Interviewer: A methionine on a helix marks this site on bacterial phosphoenolpyruvate synthase, and our binder is a nanobody, numbered sequentially along its chain.

The target sequence is: MKLLLKGIPASVGKVSGKARVISLSKESNKLEFGEILVVKITDAQMFVDIMTKAKGLVTDLGGVTSHPAIVSRELGIPCVVATQKATNIIKTGMKIVVDGEKGEVYESD

The starting nanobody is: QVQLQESGGGLVQAGGSLRLSCAASGNTSIVKVMGWYRQAPGKEREFVAAITEGGIINYADSVKGRFTISRDNAKNTVYLQMNSLKPEDTAVYYCASQGGRYWGQGTQVTVSS

The predicted pose of the binder on its target:
């Protein structure tokens, strides 16, 4: 596995899956079941799609009290925030691993 | 590790009711969202209902007003009350944790006309 990004650990756990990179909150319906959501930041508009579909969460922005951190802890999904450039580096369909303990994101084979 | 065990499926006539149960065991502290998904023959698995540990609920539009999800946190068990059943509700119903991290084995629900 190759380390892609570091950020702030926001919700514990480790999960692998296909990434879904979304630019706009209204596009959250593009998230497919079992994917890892990659966005700049989350907001309330995205909650239902995250709740019903996401296996993990990675954001460019945010901190330990930001919306993505709070939501990921409520839903029990691994989350890394404040990666700065996840949406630039990660592409939709890429297999990634989210380590919410270490605040690290890897590309998997 | 988490195990999910469904029960309560069966055969019922249209307009009837069934109650599904899903008990979680093992490391249940990591299971914050539990839900129900279904798969009819020849179709993709689809979302039915989900509930968080804190009581936030969401339903698929096709089941709103007919199905009710509930949760007993002390028993680590989620229930799906299915009323006004239609033949279109015929499927294997799966209990799942958040994003499909853990799945049950499925229980068949068959609604005859």
């Amino acid at each position: 596995m190759k380390l892609l990004l570091k950020g702030i650990p926001a919700s514990v756990g480790k999960v692998s899956g296909k990434a879904r990179v979304i630019s706009l909150s209204k596009e959250s319906n593009k998230l497919e079941f079992g994917e890892i959501l990659v966005v700049k930041i989350t907001d309330a508009q995205m909650f239902v799609d995250i709740m019903t579909k996401a296996k993990g969460l990675v954001t460019d922005l945010g901190g330990v009290t930001s919306h993505p951190a709070i939501v990921s802890r409520e839903l029990g999904i691994p989350c890394v925030v404040a990666t700065q450039k996840a949406t630039n580096i990660i592409k939709t369909g890429m297999k990634i691993v989210v380590d919410g303990e270490k605040g690290e994101v890897y590309e998997s084979d | 590790q988490v195990q999910l065990q469904e029960s309560g499926g069966g055969l019922v006539q249209a307009g009837g009711s069934l109650r599904l149960s899903c008990a979680a065991s093992g490391n249940t502290s990591i299971v914050k969202v539990m839900g129900w998904y279904r798969q009819a023959p020849g179709k993709e698995r689809e979302f039915v209902a989900a509930i968080t540990e804190g009581g936030i609920i969401n339903y698929a539009d096709s089941v709103k007003g007919r199905f009710t999800i509930s949760r007993d946190n002390a028993k680590n068990t989620v229930y799906l009350q299915m009323n006004s059943l239609k033949p279109e509700d015929t499927a294997v119903y799966y209990c799942a944790s958040q994003g499909g991290r853990y799945w049950g084995q499925g229980t068949q629900v068959t609604v005859s006309s």

How do they meet?

Designer: Every structure and outcome here is computed, and none is measured. That methionine, the target's Met51, lies against the binder's CDR2 residues Thr52 and Asn58. CDR1 rests on the target's Leu75 and Gly76, while Gln98 in CDR3 hydrogen-bonds to target backbone. From the framework, Tyr37 and Trp103 meet the target's Phe33, and the binder's Phe47 meets the target's Thr52.

Interviewer: Take I51L with G99L. The binder's Ile51 in CDR2 grazes Met51, and Gly99 in CDR3 skims the target's Phe33 and Lys53 to Lys55.

Designer: The pair is predicted to weaken binding. No reliable pose emerges, so the contacts cannot say which leucine is responsible.

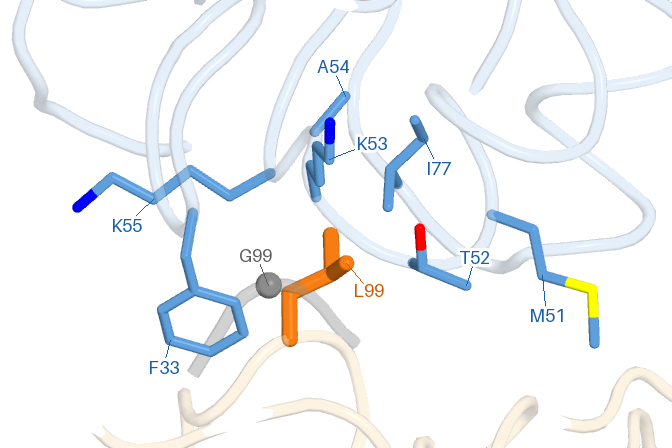
G99L beside target Phe33, Lys53 and Ala54, with the old side chain gray, the new one orange and target residues blue. In every panel, a dashed line is a polar contact in that particular model; a bond that most other predictions lack is treated as absent in the text.

Interviewer: What about A50G? The binder's Ala50, in CDR2, only brushes the target's Met51.

Designer: Predicted affinity falls sharply, and the placement becomes uncertain. So light a contact hardly explains that; perhaps glycine loosens the strand supporting CDR2.

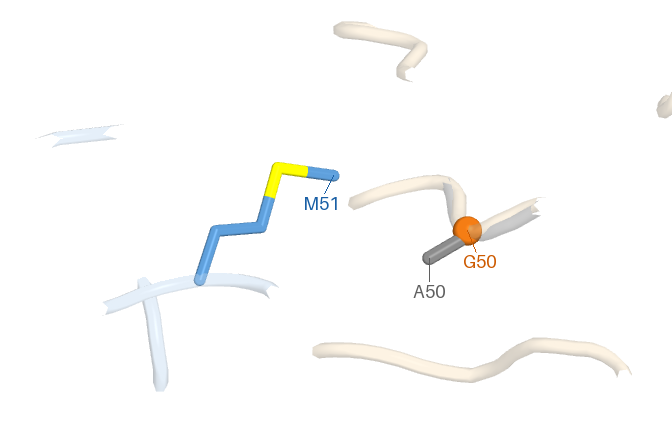
A50G near target Met51, laid onto the earlier pose.

Interviewer: And K32N with T52D? The binder's Lys32, in CDR1, leans on the target's Leu75 and Gly76, and its Thr52 on Met51.

Designer: This design is predicted to bind far worse, with no dependable pose. Asparagine lacks lysine's long carbon stretch, and aspartate brings charge to a greasy contact. Either could be costly.

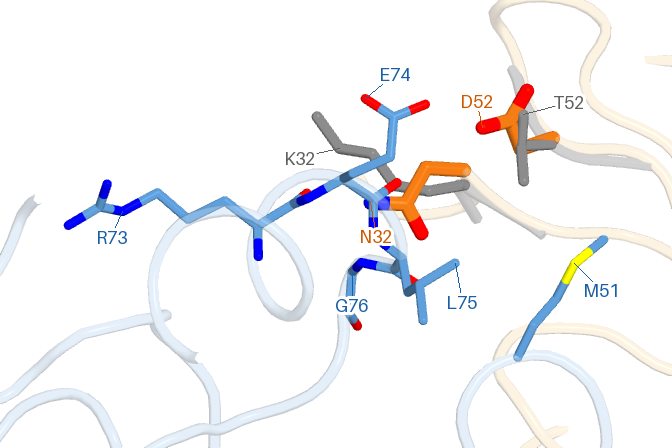
K32N and T52D near target Met51, Glu74 and Leu75, laid onto the earlier pose.

Interviewer: In CDR3, consider Q98Y with G100V. Gln98 bonds to the backbone of target Ile50, Met51 and Ala54 and touches Ile77, while Gly100 just reaches Phe33.

Designer: The predicted effect is strongly negative, and the complex is poorly defined. Tyrosine probably cannot reproduce the amide's hydrogen bonds, though valine could also strain the loop.

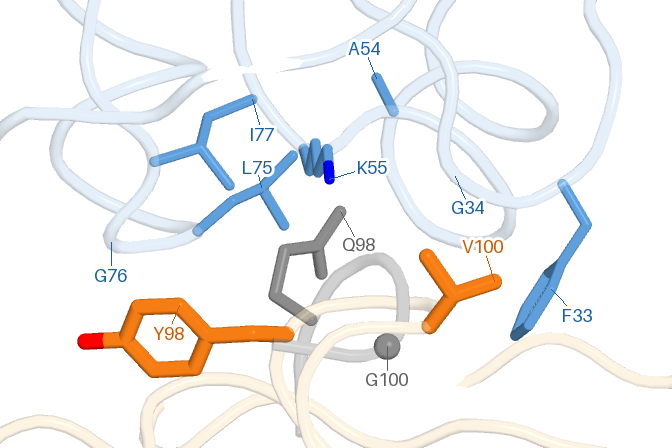
Q98Y and G100V beside target Phe33, Ala54 and Ile77.

Interviewer: Suppose the binder takes T52M and Q98M, replacing that same glutamine and the threonine against the target's Met51.

Designer: Together they are predicted to diminish binding, leaving no trustworthy pose. Both swaps trade hydrogen-bonding groups for nonpolar chains, which may matter at either position.

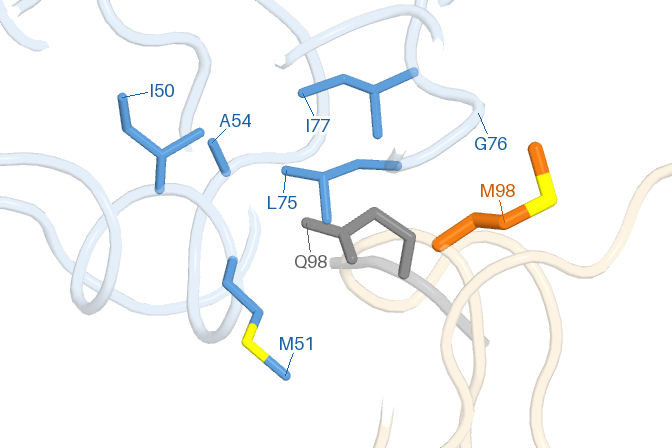
Q98M beside target Ile50, Met51 and Ala54.

Interviewer: How about K32Y and G99I? The binder's Lys32 lies along the target's Leu75 and Gly76, and Gly99 makes only glancing contact around Ala54.

Designer: Predicted affinity drops steeply. The pose is unresolved, so crowding by either bulky newcomer is only a guess.

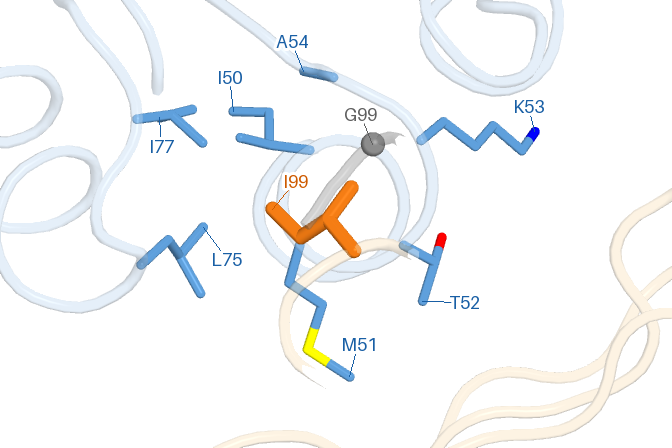
G99I beside target Met51, Ala54 and Ile77.

Interviewer: What does G99H do alone, at that glycine skimming the target's Lys53 to Lys55?

Designer: It is predicted to bind worse, without a convincing pose. Since the swap is isolated, I infer that a polar ring fits this spot poorly.

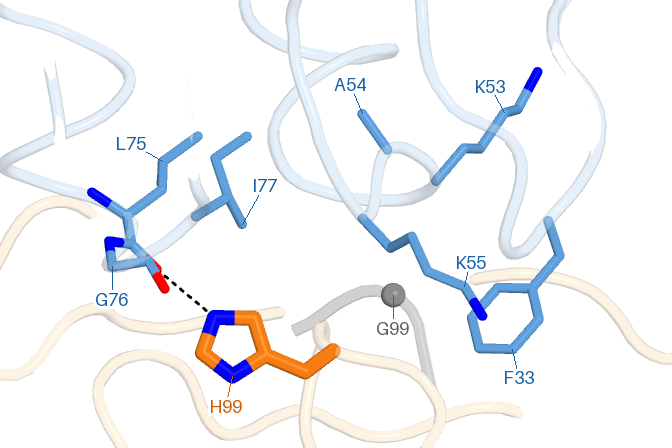
G99H beside target Lys53, Ala54 and Lys55.

Interviewer: Take K32R with R101H. The binder's Lys32 contacts the target's Leu75 and Gly76, and Arg101 in CDR3 grazes Lys14, Gly76 and Pro78.

Designer: The predicted effect is negative, so the starting nanobody remains the running best. Arginine preserves the charge at 32, but with a second swap and no settled pose, the cause stays open.

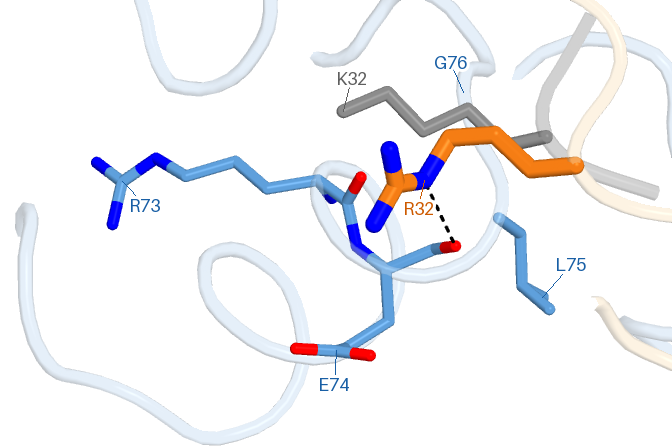
K32R beside target Leu75 and Gly76.

Interviewer: What of V33T and G54S? The binder's Val33, in CDR1, sits against the target's Leu75, and Gly54 in CDR2 brushes Glu74.

Designer: These swaps are predicted to strengthen binding, and the design becomes the running best. Thr33 keeps the Leu75 contact and hydrogen-bonds to its backbone, while Ser54 bonds to Glu74. The binder's Gln98 loses its packing against Ile77. Small hydroxyl groups probably suit this helix end because they satisfy polar atoms with little added bulk, though the credit is shared.

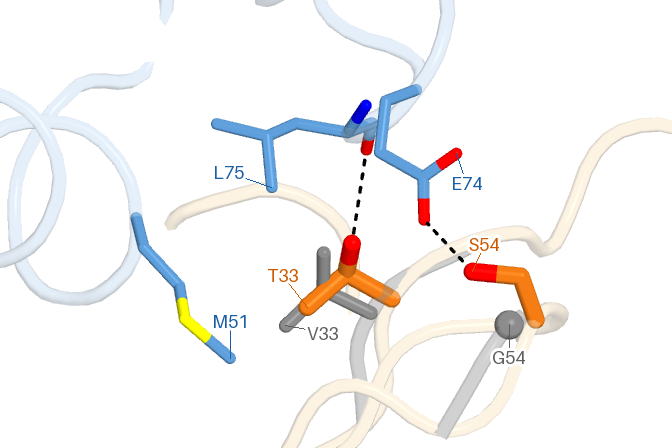
V33T and G54S beside target Glu74 and Leu75.

Interviewer: From there, consider I51Y and I56R in CDR2. Ile51 hardly meets the target's Met51, while Ile56 packs against the target's Phe47 and Glu74.

Designer: Predicted affinity falls. Tyr51 stays marginal, Arg56 keeps its neighbors and adds a salt bridge to Glu74, and the binder's Gln98 regains Ile77. However, the binder's Thr52 loses the hydrogen bond and packing it has with Glu74 in the running best. Arginine may simply be displacing a useful partner.

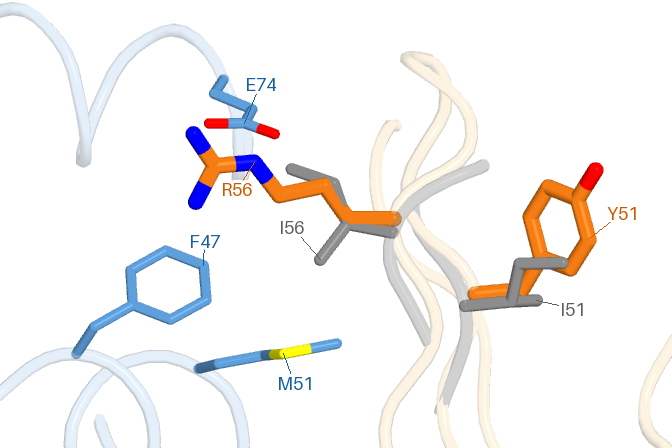
I56R and I51Y beside target Phe47, Met51 and Glu74.

Interviewer: And Q98N alone? In the running best, the binder's Gln98 touches the target's Gly76 and bonds to its backbone.

Designer: That swap is predicted to boost binding, and it carries forward. Asn98 makes the same contacts, so they don't explain the gain. Possibly the shorter amide pays less to be held in place.

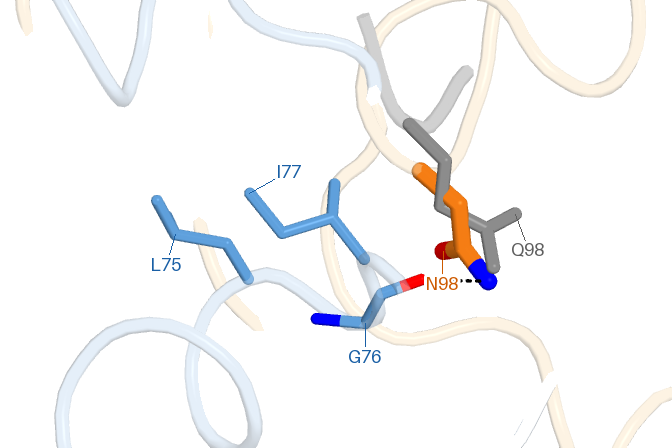
Q98N beside target Leu75, Gly76 and Ile77.

Interviewer: What happens with T33N and T52D? The binder's Thr33 bonds to the backbone of target Leu75 and its Thr52 to Glu74, each also packing against its partner.

Designer: The design is predicted to bind much worse and has no credible pose. Aspartate would face a like charge on Glu74. Both designs containing it fare badly, although neither isolates it.

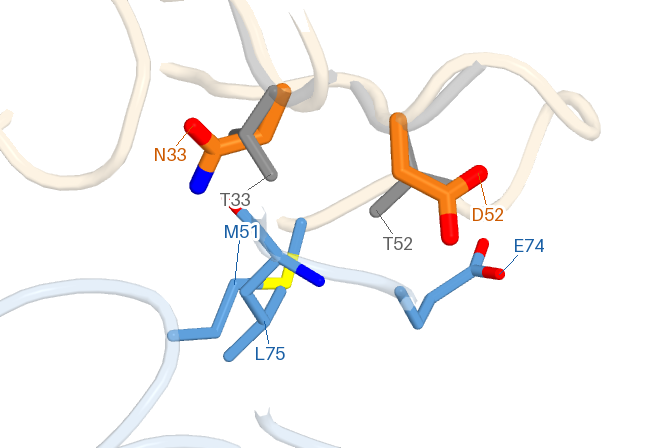
T33N and T52D near target Glu74 and Leu75, laid onto the earlier pose.

Interviewer: Consider K32P with G99A. The binder's Lys32 covers the target's Leu75 and Gly76, while Gly99 now skims Ala54, Lys55 and Ile77.

Designer: They are predicted to weaken binding greatly. Pro32 retains Gly76 but loses Leu75, Ala99 makes only faint contacts, and the binder's Asn98 stops packing against Gly76. Proline may be too short or too rigid to cover this edge.

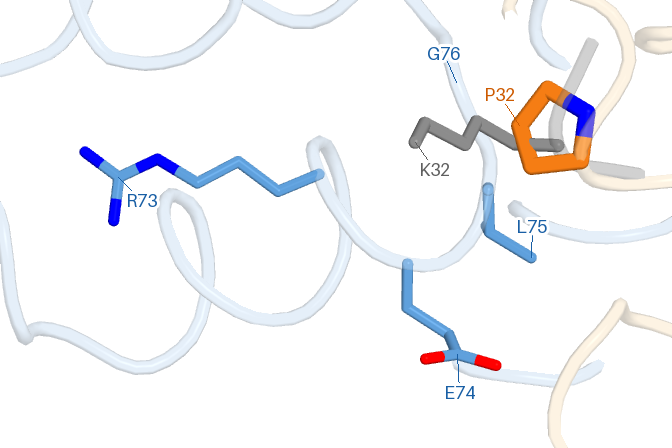
K32P beside target Leu75 and Gly76.

Interviewer: What about G99V with R101G? That glycine lightly touches the target's Ala54, Lys55 and Ile77, and the binder's Arg101 grazes Gly13 and Lys14.

Designer: Predicted affinity rises, making this the running best. Val99 nestles against the target's Met51, Lys53, Ala54 and Ile77, while Gly101 has no lasting contact. Valine's compact branch plausibly fills a small hollow, but removing a positive charge near Lys14 could also help. Leucine and isoleucine at 99 came with other swaps and an earlier background, so they set no firm size limit.

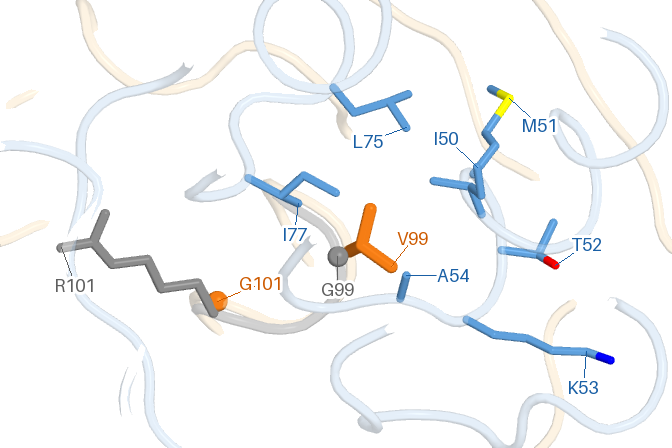
G99V and R101G, with target Met51, Ala54 and Ile77.

Interviewer: Take N58T and V99A. The binder's Asn58 rests on the target's Val48 and Met51, and Val99 spans Met51, Lys53, Ala54 and Ile77.

Designer: The predicted effect is heavily negative. Thr58 keeps the same partners, but Ala99 no longer reaches Met51 or Ile77, and the binder's Ile56 loses Met51 too. That suggests lost nonpolar packing, without clearing the threonine.

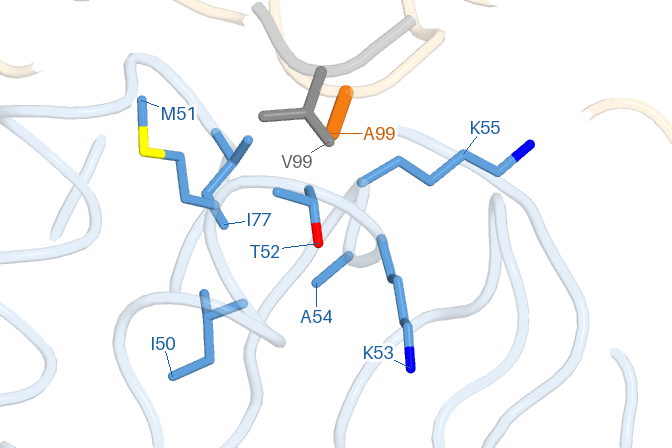
V99A beside target Met51, Ala54 and Ile77.

Interviewer: And T33V with V99G, restoring the starting residues? The binder's Thr33 bonds to the backbone of target Leu75, and Val99 sits between Met51 and Ile77.

Designer: This reversal is predicted to diminish binding severely. Val33 still touches Leu75 but cannot make that hydrogen bond, and Gly99 only skims the surface. The binder's Thr52 and Ile56 also stop packing against Glu74, hinting that the loops help seat one another.

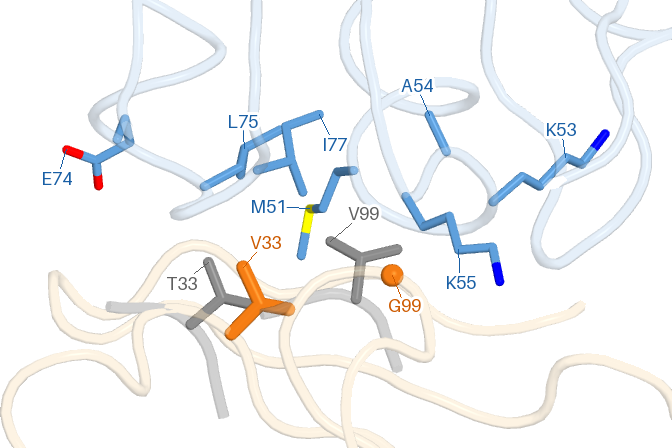
V99G and T33V beside target Met51, Leu75 and Ile77.

Interviewer: How about I51L and N98I? The binder's Ile51 brushes the target's Met51, while Asn98 touches Gly76 and bonds to its backbone.

Designer: Predicted affinity falls a long way. Leu51 remains peripheral, but Ile98 lies instead against the target's Phe33, Thr52 and Lys53, and the binder's Ala96 picks up Phe33. Meanwhile the binder's Thr33, Thr52 and Val99 lose their packing against Leu75, Glu74 and Met51, respectively. Without an amide at 98, the nanobody seems to slide.

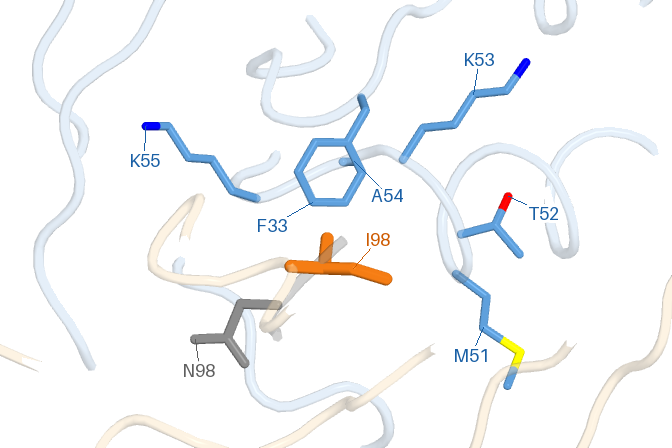
N98I beside target Phe33, Thr52 and Lys53, with the old binder laid onto the new pose.

Interviewer: What of I56K and N98D? The binder's Ile56 lies against the target's Phe47, Met51 and Glu74, and Asn98 bonds to the backbone of Gly76.

Designer: The pair is predicted to bind far worse, with no clear pose. Lysine brings charge to a largely nonpolar patch, and aspartate lacks the amide's hydrogen-bond donor. Either loss of fit could be responsible.

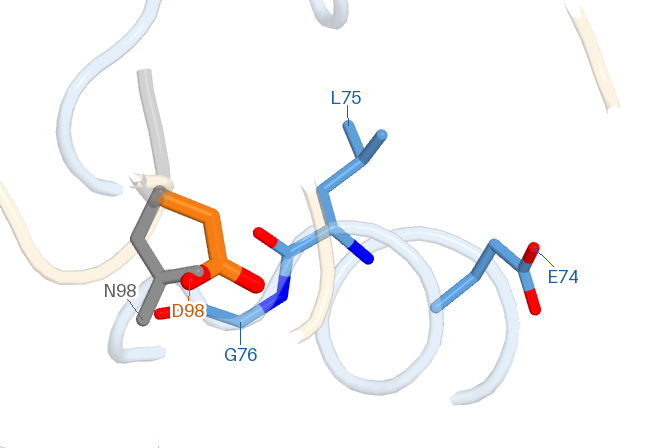
N98D near target Leu75 and Gly76, laid onto the earlier pose.

Interviewer: Which design is best overall?

Designer: The one carrying V33T, G54S, Q98N, G99V and R101G. It is predicted to bind far better than the start, with a confidently modelled interface.

Its sequence is: QVQLQESGGGLVQAGGSLRLSCAASGNTSIVKTMGWYRQAPGKEREFVAAITESGIINYADSVKGRFTISRDNAKNTVYLQMNSLKPEDTAVYYCASNVGGYWGQGTQVTVSS

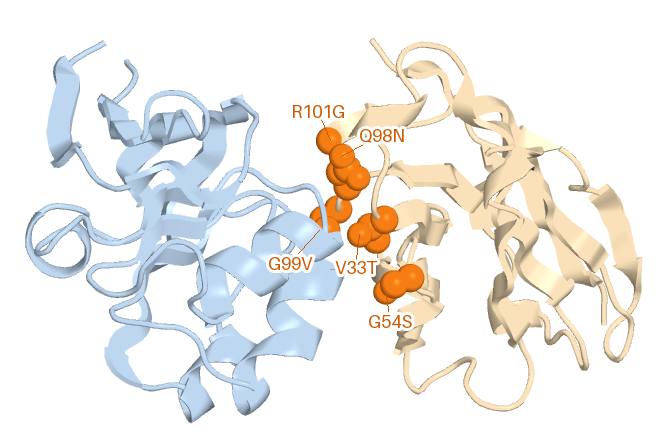
The final complex, with the target pale blue, the binder pale orange and side chains that differ from the start as orange spheres.

Interviewer: So what does this target want from a binder?

Designer: The predictions favor snug packing around the target's Met51, supplied by the binder's Ile56, Asn58 and compact, nonpolar Val99. Along the target's Glu74 to Gly76, they favor small, neutral hydrogen-bonding side chains: threonine at binder positions 33 and 52, serine at 54 and asparagine at 98. The binder's Lys32 covers that edge, its Tyr37 and Trp103 hold the target's Phe33, and its Phe47 holds the target's Thr52.

They disfavor glycine at binder position 50 and histidine at 99. On weaker evidence from paired swaps, they also disfavor replacing Lys32, placing charge at 52 or 56, giving up the amide at 98, and shrinking Val99.